# Reading a minibinder interface, mutation by mutation

The target is a DUF1828 domain-containing protein from Chitinilyticum, possibly just one domain of it: MHNDIELIFSPLQQKYTENDQTVEVCIYRLPDSGWTLEVVDQYNNSTIFDGEFESDQDAFDLFLSEIREQGIESFIGLAPGVVVH

The starting design is a 78-residue minibinder: QPPYSDLGYDFDKLNLGQLGLSDDDLVKILEIIVDEVKKNKGSMNMRGLLNEIAEEFGLSEKQQQMIKAVMVFIYQQN

The two are predicted to dock like this:
């Protein structure tokens, strides 16, 4: 049995702003899998959390926990074209 | 045997024909994704890679959404 190629997006998926920084909180799953949390910064750098969540709320709660513990800046990578030596 | 069978992932679970890609383009795209996941899973920039593939192969918006799902499928098996 095969599935159509499609991601299912959570209604919890949203843009989240703190300290004038905005990230895209992406919460999605394949039809036969648990939920994945991906946080995308303003420069299109992705942070993907390993593992799958049983519920989309669990994924979002982890995102909020990371914001509380590490701050939104922890998700902000380098601007395009910036080289770190 | 599909042309991507050597990559070691269970693509039979996906209807890759929906992508509407030539066999050559499909194999190239899958090889790019598999290589990135194997090299950089913990630091993979999935959004950036999708944009690069879309530009190189001229993917429609619908094809891009389907390729994202394929990336997630490959990612979750590693």

The site spans the target's N-terminal loop around Ile5 and Leu7, neighbouring Tyr28 and Leu30, and a strand running from Asn44 to Phe49. The binder meets it with loops and its second and third helices.

Every verdict on binding comes from assessing predicted structures, so structures and outcomes alike are computed rather than measured. Each design mutates the incumbent, the best binder so far, and its mutations carry forward only if it takes over that role.

## Design 1: Q18Y and Y75I

Relative to the incumbent, Q18Y with Y75I is predicted to bind worse. The binder's loop residue Gln18 hydrogen-bonds to the backbone of target Ile5, which tyrosine only grazes. In helix 3, Ile75 still rests on target Ile48, but two hydrogen bonds to target Ser46 disappear. Either mutation could be responsible.

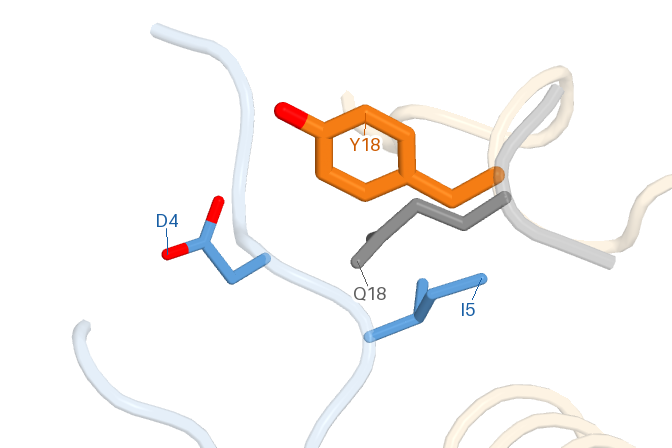
Q18Y beside target Asp4 and Ile5, with the old side chain gray, the new one orange and target residues blue. These views use one predicted model apiece and draw its polar contacts as dashes; some don't hold up in repeat predictions, and the text doesn't count them.

## Design 2: N15D

The N15D change is predicted to be roughly neutral for binding. This loop position gives up packing on target His2 and a backbone hydrogen bond with target Asn3. Binder Gln18 gains a bond to target Asp4, perhaps compensating.

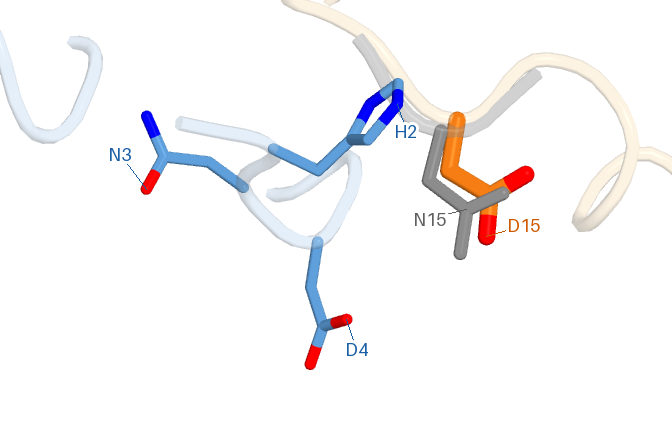
N15D near target His2, Asn3 and Asp4.

## Design 3: L14I and N45H

With L14I and N45H, interaction with the target is expected to be disfavoured. Binder position 14 goes from marginal contact to nothing steady. The binder's Asn45, in the loop before helix 2, hydrogen-bonds to target Asn44, Asn45 and Ser46. Histidine loses all of that, suggesting its ring fits poorly where a small amide sat.

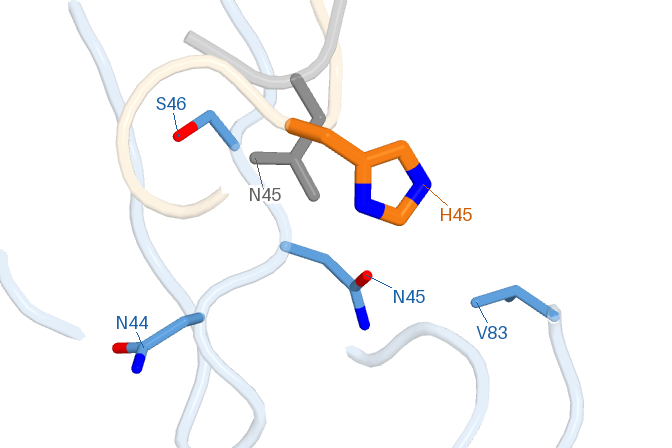
N45H with target Asn44, Asn45 and Ser46.

## Design 4: L16F, N45D and M46A

Next come L16F, N45D and M46A, and predicted binding deteriorates. On the binder, Phe16 gains packing against target Ile5, while Ala46 keeps touching target Ile48 and adds a backbone bond to target Ser46. Asp45, however, loses asparagine's hydrogen bonds. Its side chain cannot donate one, which may outweigh those gains.

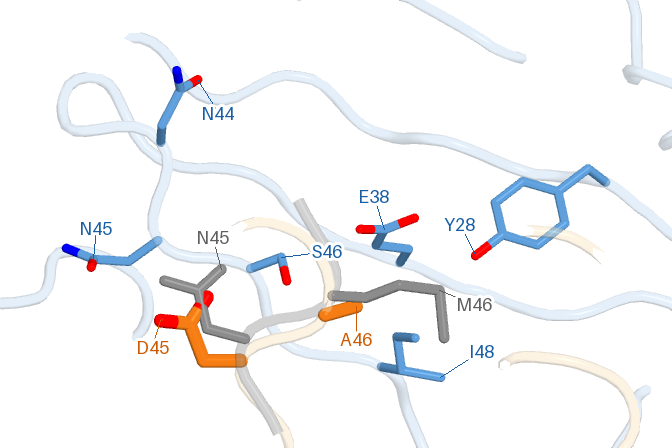
N45D and M46A near target Asn44, Asn45, Ser46 and Ile48.

## Design 5: G48A

After G48A, the modelled complex stays about as strong as before. Glycine and alanine at this helix 2 position both merely brush target Asn44. Binder Arg47 loses its backbone bond to target Ser46, at no evident cost.

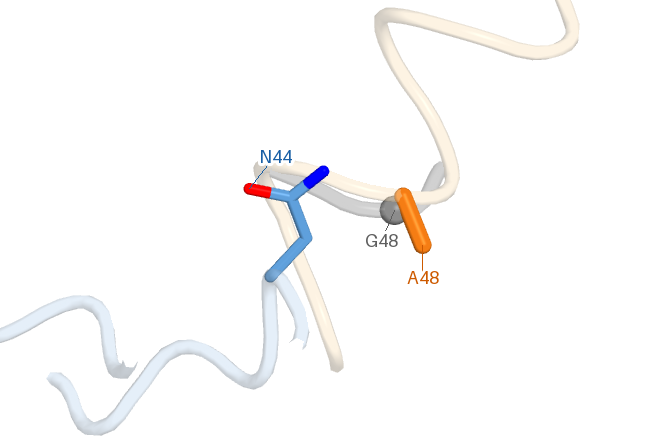
G48A beside target Asn44.

## Design 6: L14Y, R47V and Y75M

Relative to the incumbent, the trio L14Y, R47V and Y75M is expected to bind worse. Binder Tyr14 gains contact with target Asn3, Asp4 and Ile5, and Met75 stays against target Ile48. In helix 2, replacing Arg47 with valine removes a salt bridge to target Glu24 and a backbone bond to target Ser46. Binder Asn45 loosens too, so the cause remains ambiguous.

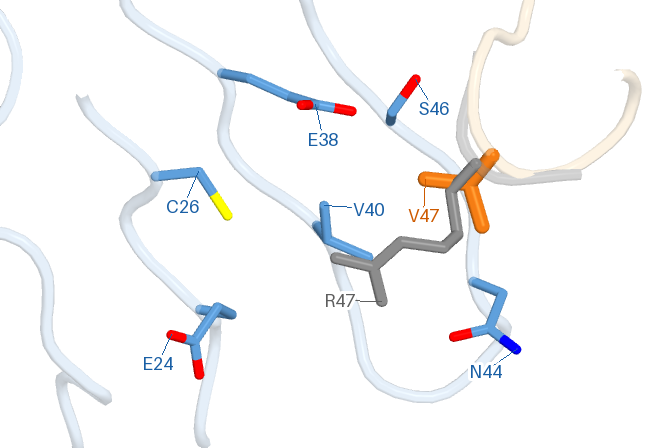
R47V among target Glu24, Val40, Asn44 and Ser46.

## Design 7: L14H, M44R and A69I

The combined L14H, M44R and A69I change is predicted to hurt binding. Binder His14 finds no lasting partner, though Arg44 makes a backbone bond with target Ser46. In helix 3, Ile69 trades alanine's contacts with target Ile5 and Glu6 for target Leu30, keeping Leu7. Binder Asn15 and Gln18 also lose their hold, so the extra bulk may displace the target's N-terminal loop.

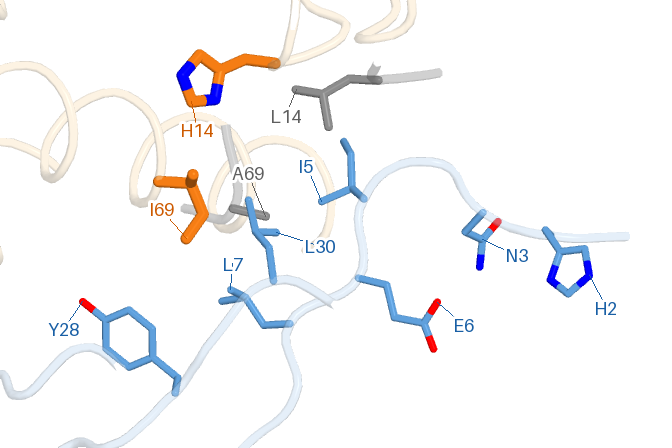
A69I and L14H near target Asn3, Ile5, Leu7 and Leu30.

## Design 8: N15D and F73Q

Under N15D plus F73Q, binding is expected to be disfavoured. Binder Asp15 again loses its contacts with target His2 and Asn3. Since N15D alone is about neutral, suspicion falls on binder Gln73 in helix 3. It still reaches target Leu30, but a polar amide is probably a poorer partner for leucine than phenylalanine is.

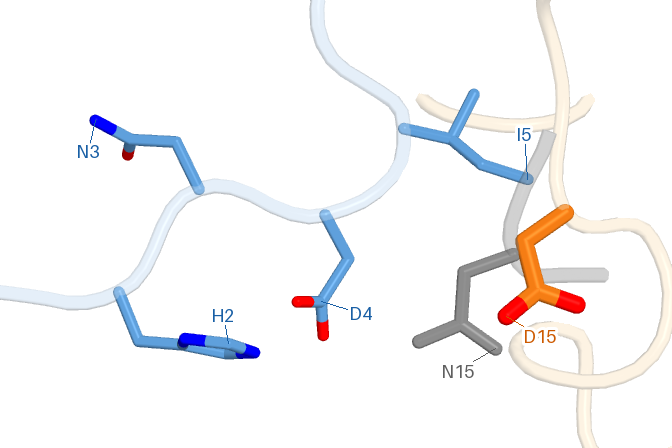
N15D near target His2, Asn3, Asp4 and Ile5.

## Design 9: Y75W

With Y75W, predicted binding improves, making this the new incumbent. The binder's Tyr75 packs only against target Ile48. Tryptophan covers target Ile48, Phe49 and Asp50 and hydrogen-bonds to the Phe49 backbone.

Binder Gly42 and Met44 also gain backbone-to-backbone bonds with target Asp50 and Ile48, respectively. The larger ring seems to settle the binder along this strand, outweighing the loss of the salt bridge to target Glu24 and of binder Asn15's original contacts.

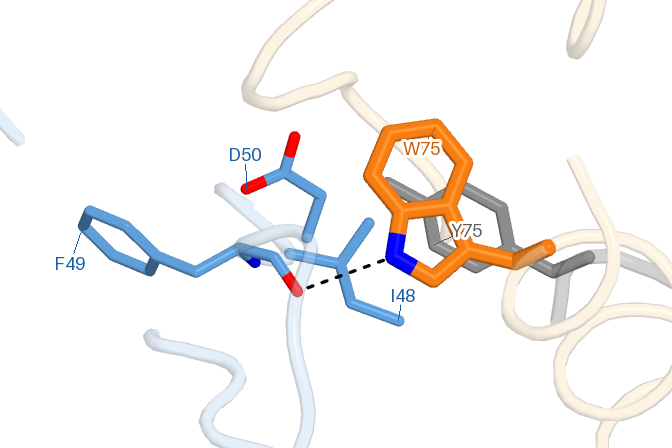
Y75W against target Ile48, Phe49 and Asp50.

## Design 10: G42A and R47L

Owing to G42A and R47L, the modelled complex weakens. Binder Ala42 loses glycine's bonds to target Asp50, and Leu47 retains only packing on target Asn44. Binder Met44 and Trp75 lose their strand hydrogen bonds too. The loop may need a backbone shape that favours glycine, though neither mutation is tested alone.

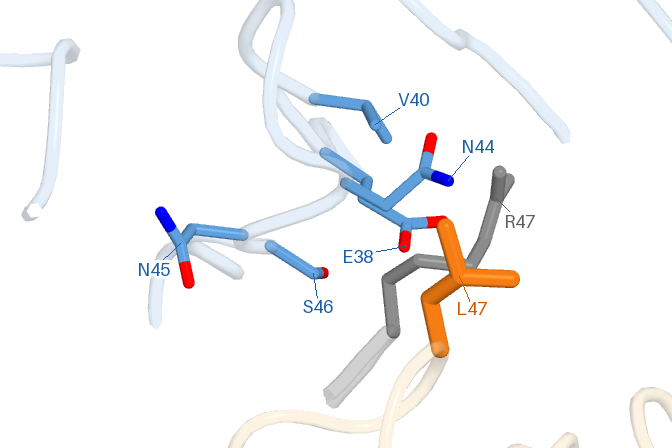
R47L near target Val40, Asn44, Asn45 and Ser46.

## Design 11: L16I

Relative to the incumbent, L16I is predicted to bind about the same. Both isomers sit in a binder loop at the fringe of target Ile5, so moving the branch point changes little.

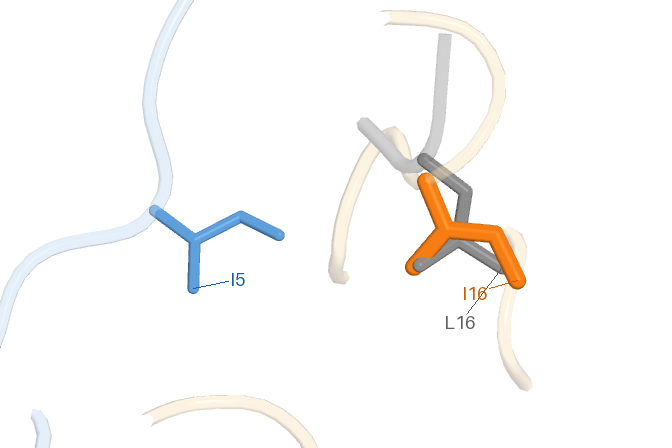
L16I beside target Ile5.

## Design 12: M44F and W75I

The M44F and W75I change is predicted to hurt binding badly. Binder Phe44 loses the backbone bond to target Ile48. Ile75 still touches that residue but no longer reaches target Phe49 or Asp50, and binder Gly42 loses its backbone pairing. The salt bridge to target Glu24 returns, evidently a poor substitute for the strand contacts.

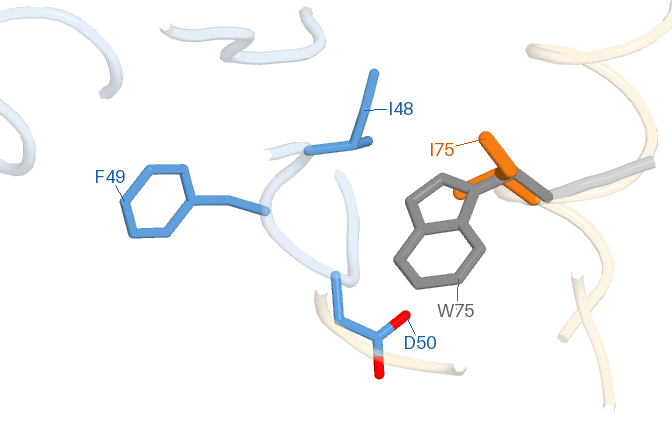
W75I with target Ile48, Phe49 and Asp50.

## Design 13: R47A and V70I

Under R47A and V70I, binding is expected to be essentially unaffected. Binder Ile70, like valine, lies against target Ile5. Ala47 sheds most of arginine's contacts but keeps packing on target Asn44 and the backbone bond to target Ser46. The long, charged side chain looks dispensable.

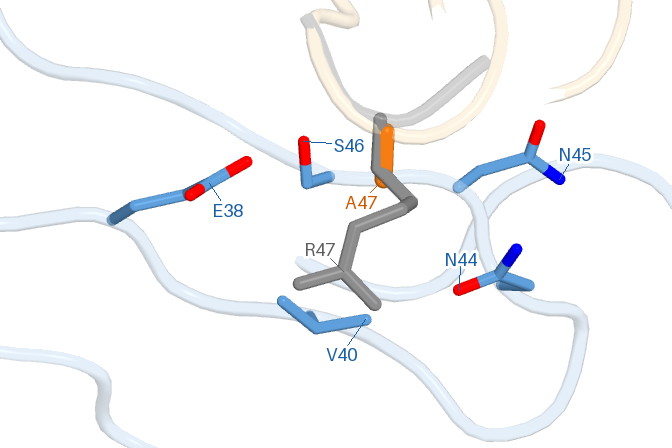
R47A near target Val40, Asn44, Asn45 and Ser46.

## Design 14: N45T and M66Q

For N45T with M66Q, predicted binding deteriorates sharply. Binder Gln66 in helix 3 preserves methionine's contact with target Ile5. Thr45 loses the hydrogen bonds to target Asn45 and Ser46, and backbone bonds from binder Gly42, Met44 and Met46 go too. Asparagine may hold this whole loop in register, although M66Q could share the blame.

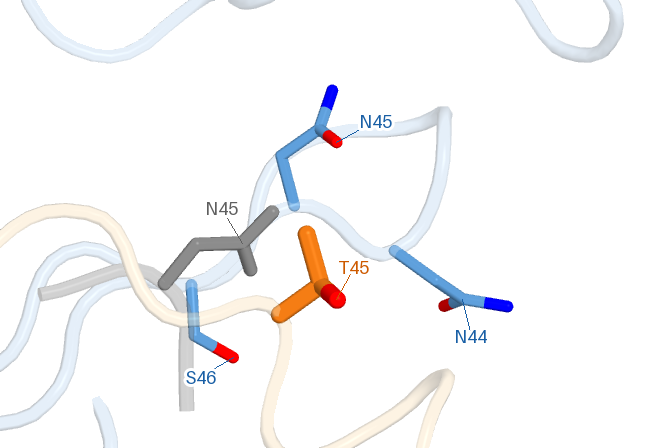
N45T beside target Asn44, Asn45 and Ser46.

## Design 15: N15D and A69P

Owing to N15D and A69P, the modelled complex strengthens, and both enter the incumbent. Binder Asp15 loses contact with target Asn3, while Pro69 keeps target Ile5 and Leu7 but drops Glu6. The contacts do not explain the gain. N15D's earlier neutrality points tentatively to proline, whose compact ring may suit this hydrophobic patch.

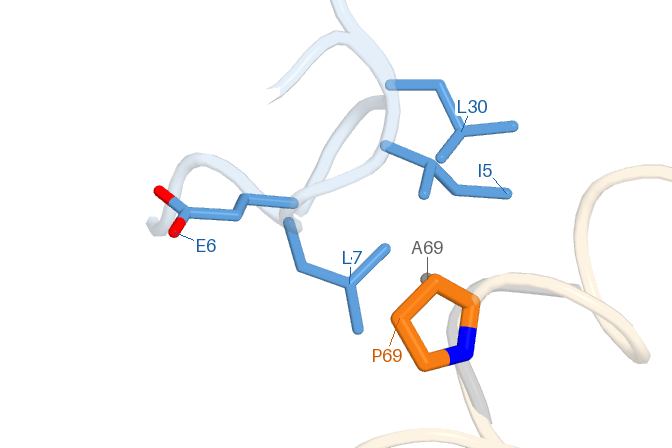
A69P among target Ile5, Glu6, Leu7 and Leu30.

## Design 16: K13V and R47T

Relative to the incumbent, K13V with R47T is expected to bind about the same. The binder's loop position 13 gains a backbone bond to target Asn3. Thr47 replaces arginine's hydrogen bond to target Asn44 with bonds to target Glu38 and Ser46, keeping the backbone bond to Ser46. It looks like an even trade.

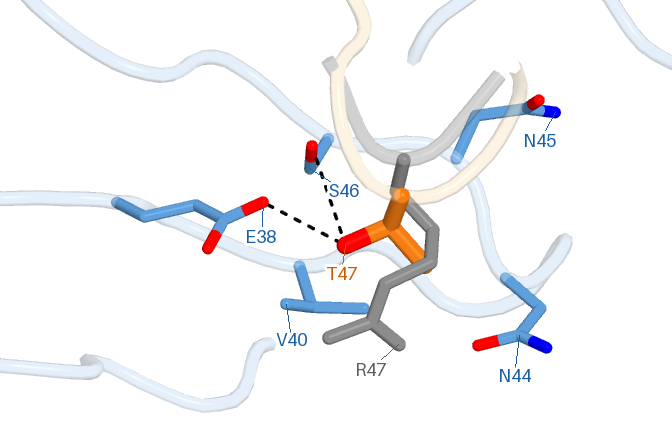
R47T near target Glu38, Asn44 and Ser46.

## Design 17: S43D, P69A and W75R

The S43D, P69A and W75R change is predicted to hurt binding severely. Binder Asp43 loses serine's faint contact with the strand, and Ala69 regains target Glu6. Arg75 forms a salt bridge with target Asp50 but abandons target Phe49, and binder Gly42 loses its bonds to Asp50. Charge pairing seems unable to replace the ring, though the other two mutations may contribute.

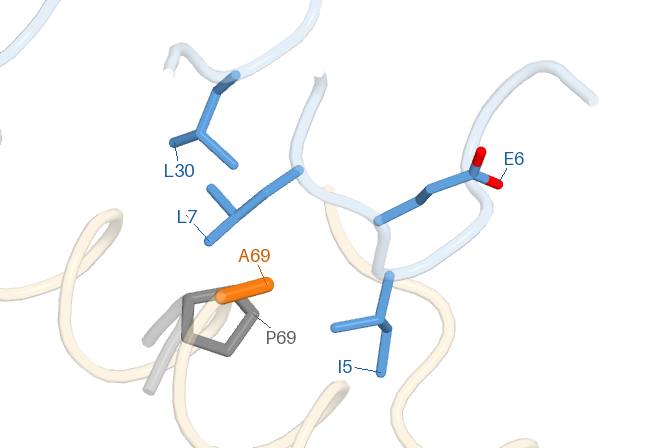
P69A among target Ile5, Glu6, Leu7 and Leu30.

## Design 18: F73L

Under F73L, binding is expected to be largely unaffected. Leucine packs against target Leu30 as phenylalanine does. Together with the glutamine result, this suggests the position needs hydrophobicity rather than an aromatic ring.

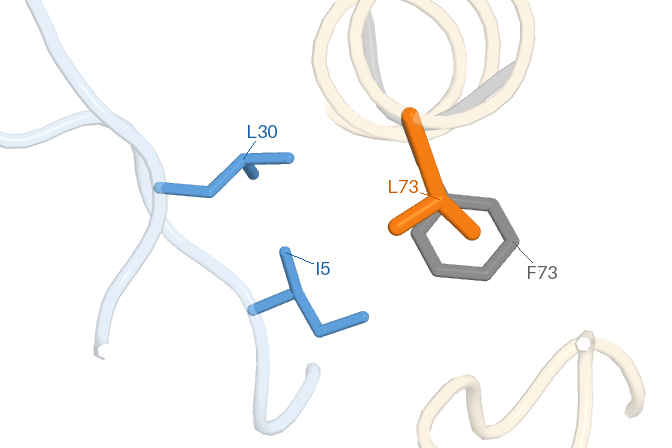
F73L near target Ile5 and Leu30.

## Design 19: Y4P, R47Q and Q77N

With Y4P, R47Q and Q77N, predicted binding improves, and all three are kept. Binder positions 4 and 77 have no lasting target contact before or after. Gln47 retains arginine's packing on target Asn44, Asn45 and Ser46 and the backbone bond to Ser46. Its hydrogen bond to target Asn44 goes, while binder Asn51 gains one. That modest rearrangement cannot tell us which mutation helps.

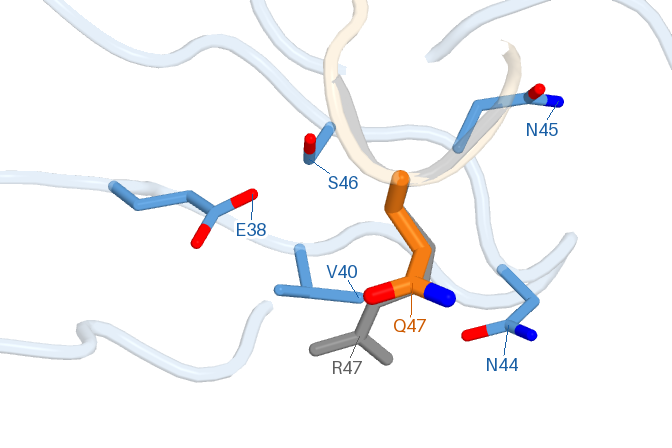
R47Q beside target Asn44, Asn45 and Ser46.

## What this target wants

The best design overall carries Y4P, N15D, R47Q, A69P, Y75W and Q77N. It has a confidently modelled interface and is predicted to bind far better than the start: QPPPSDLGYDFDKLDLGQLGLSDDDLVKILEIIVDEVKKNKGSMNMQGLLNEIAEEFGLSEKQQQMIKPVMVFIWQNN

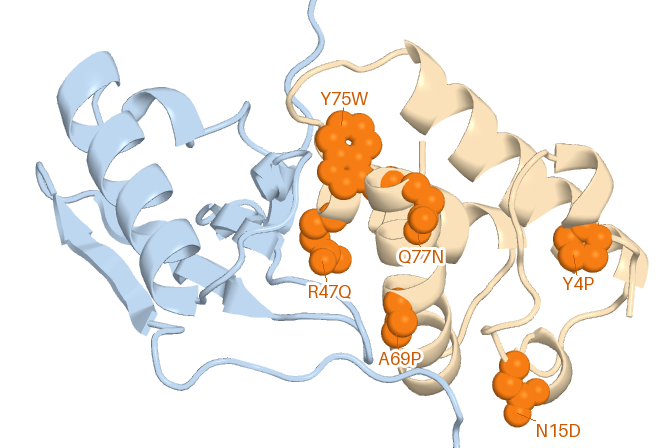
The final complex, with the target pale blue, the binder pale orange and side chains that differ from the start as orange spheres.

The predictions favour a binder that lies along the target strand from Asn44 through to Asp50. The clearest preference is tryptophan at binder position 75, covering target Ile48, Phe49 and Asp50. Binder Gly42 and Met44 supply backbone pairing, and Asn45 supplies a small amide that donates and accepts hydrogen bonds. Every design replacing any of those three fares worse, though always with other mutations present.

Along helix 3, the models favour compact Pro69 against target Ile5 and Leu7, and phenylalanine or leucine at 73 against target Leu30. Binder Val72 packs on target Tyr28 and Leu30, Lys68 pairs with target Glu38, and Gln76 bonds to target Thr36, but none of these three is varied.

Binder position 47 accommodates arginine, glutamine, threonine or alanine, all retaining the backbone bond to target Ser46. Designs with valine or leucine lose it and fare worse. Positions 15, 16 and 48 tolerate conservative swaps, although binder Asp15 ends up near the like-charged target Asp4.

The predictions argue against bulky isoleucine at binder position 69, a polar residue at 73, and giving up the strand's hydrogen bonds and ring packing for a salt bridge.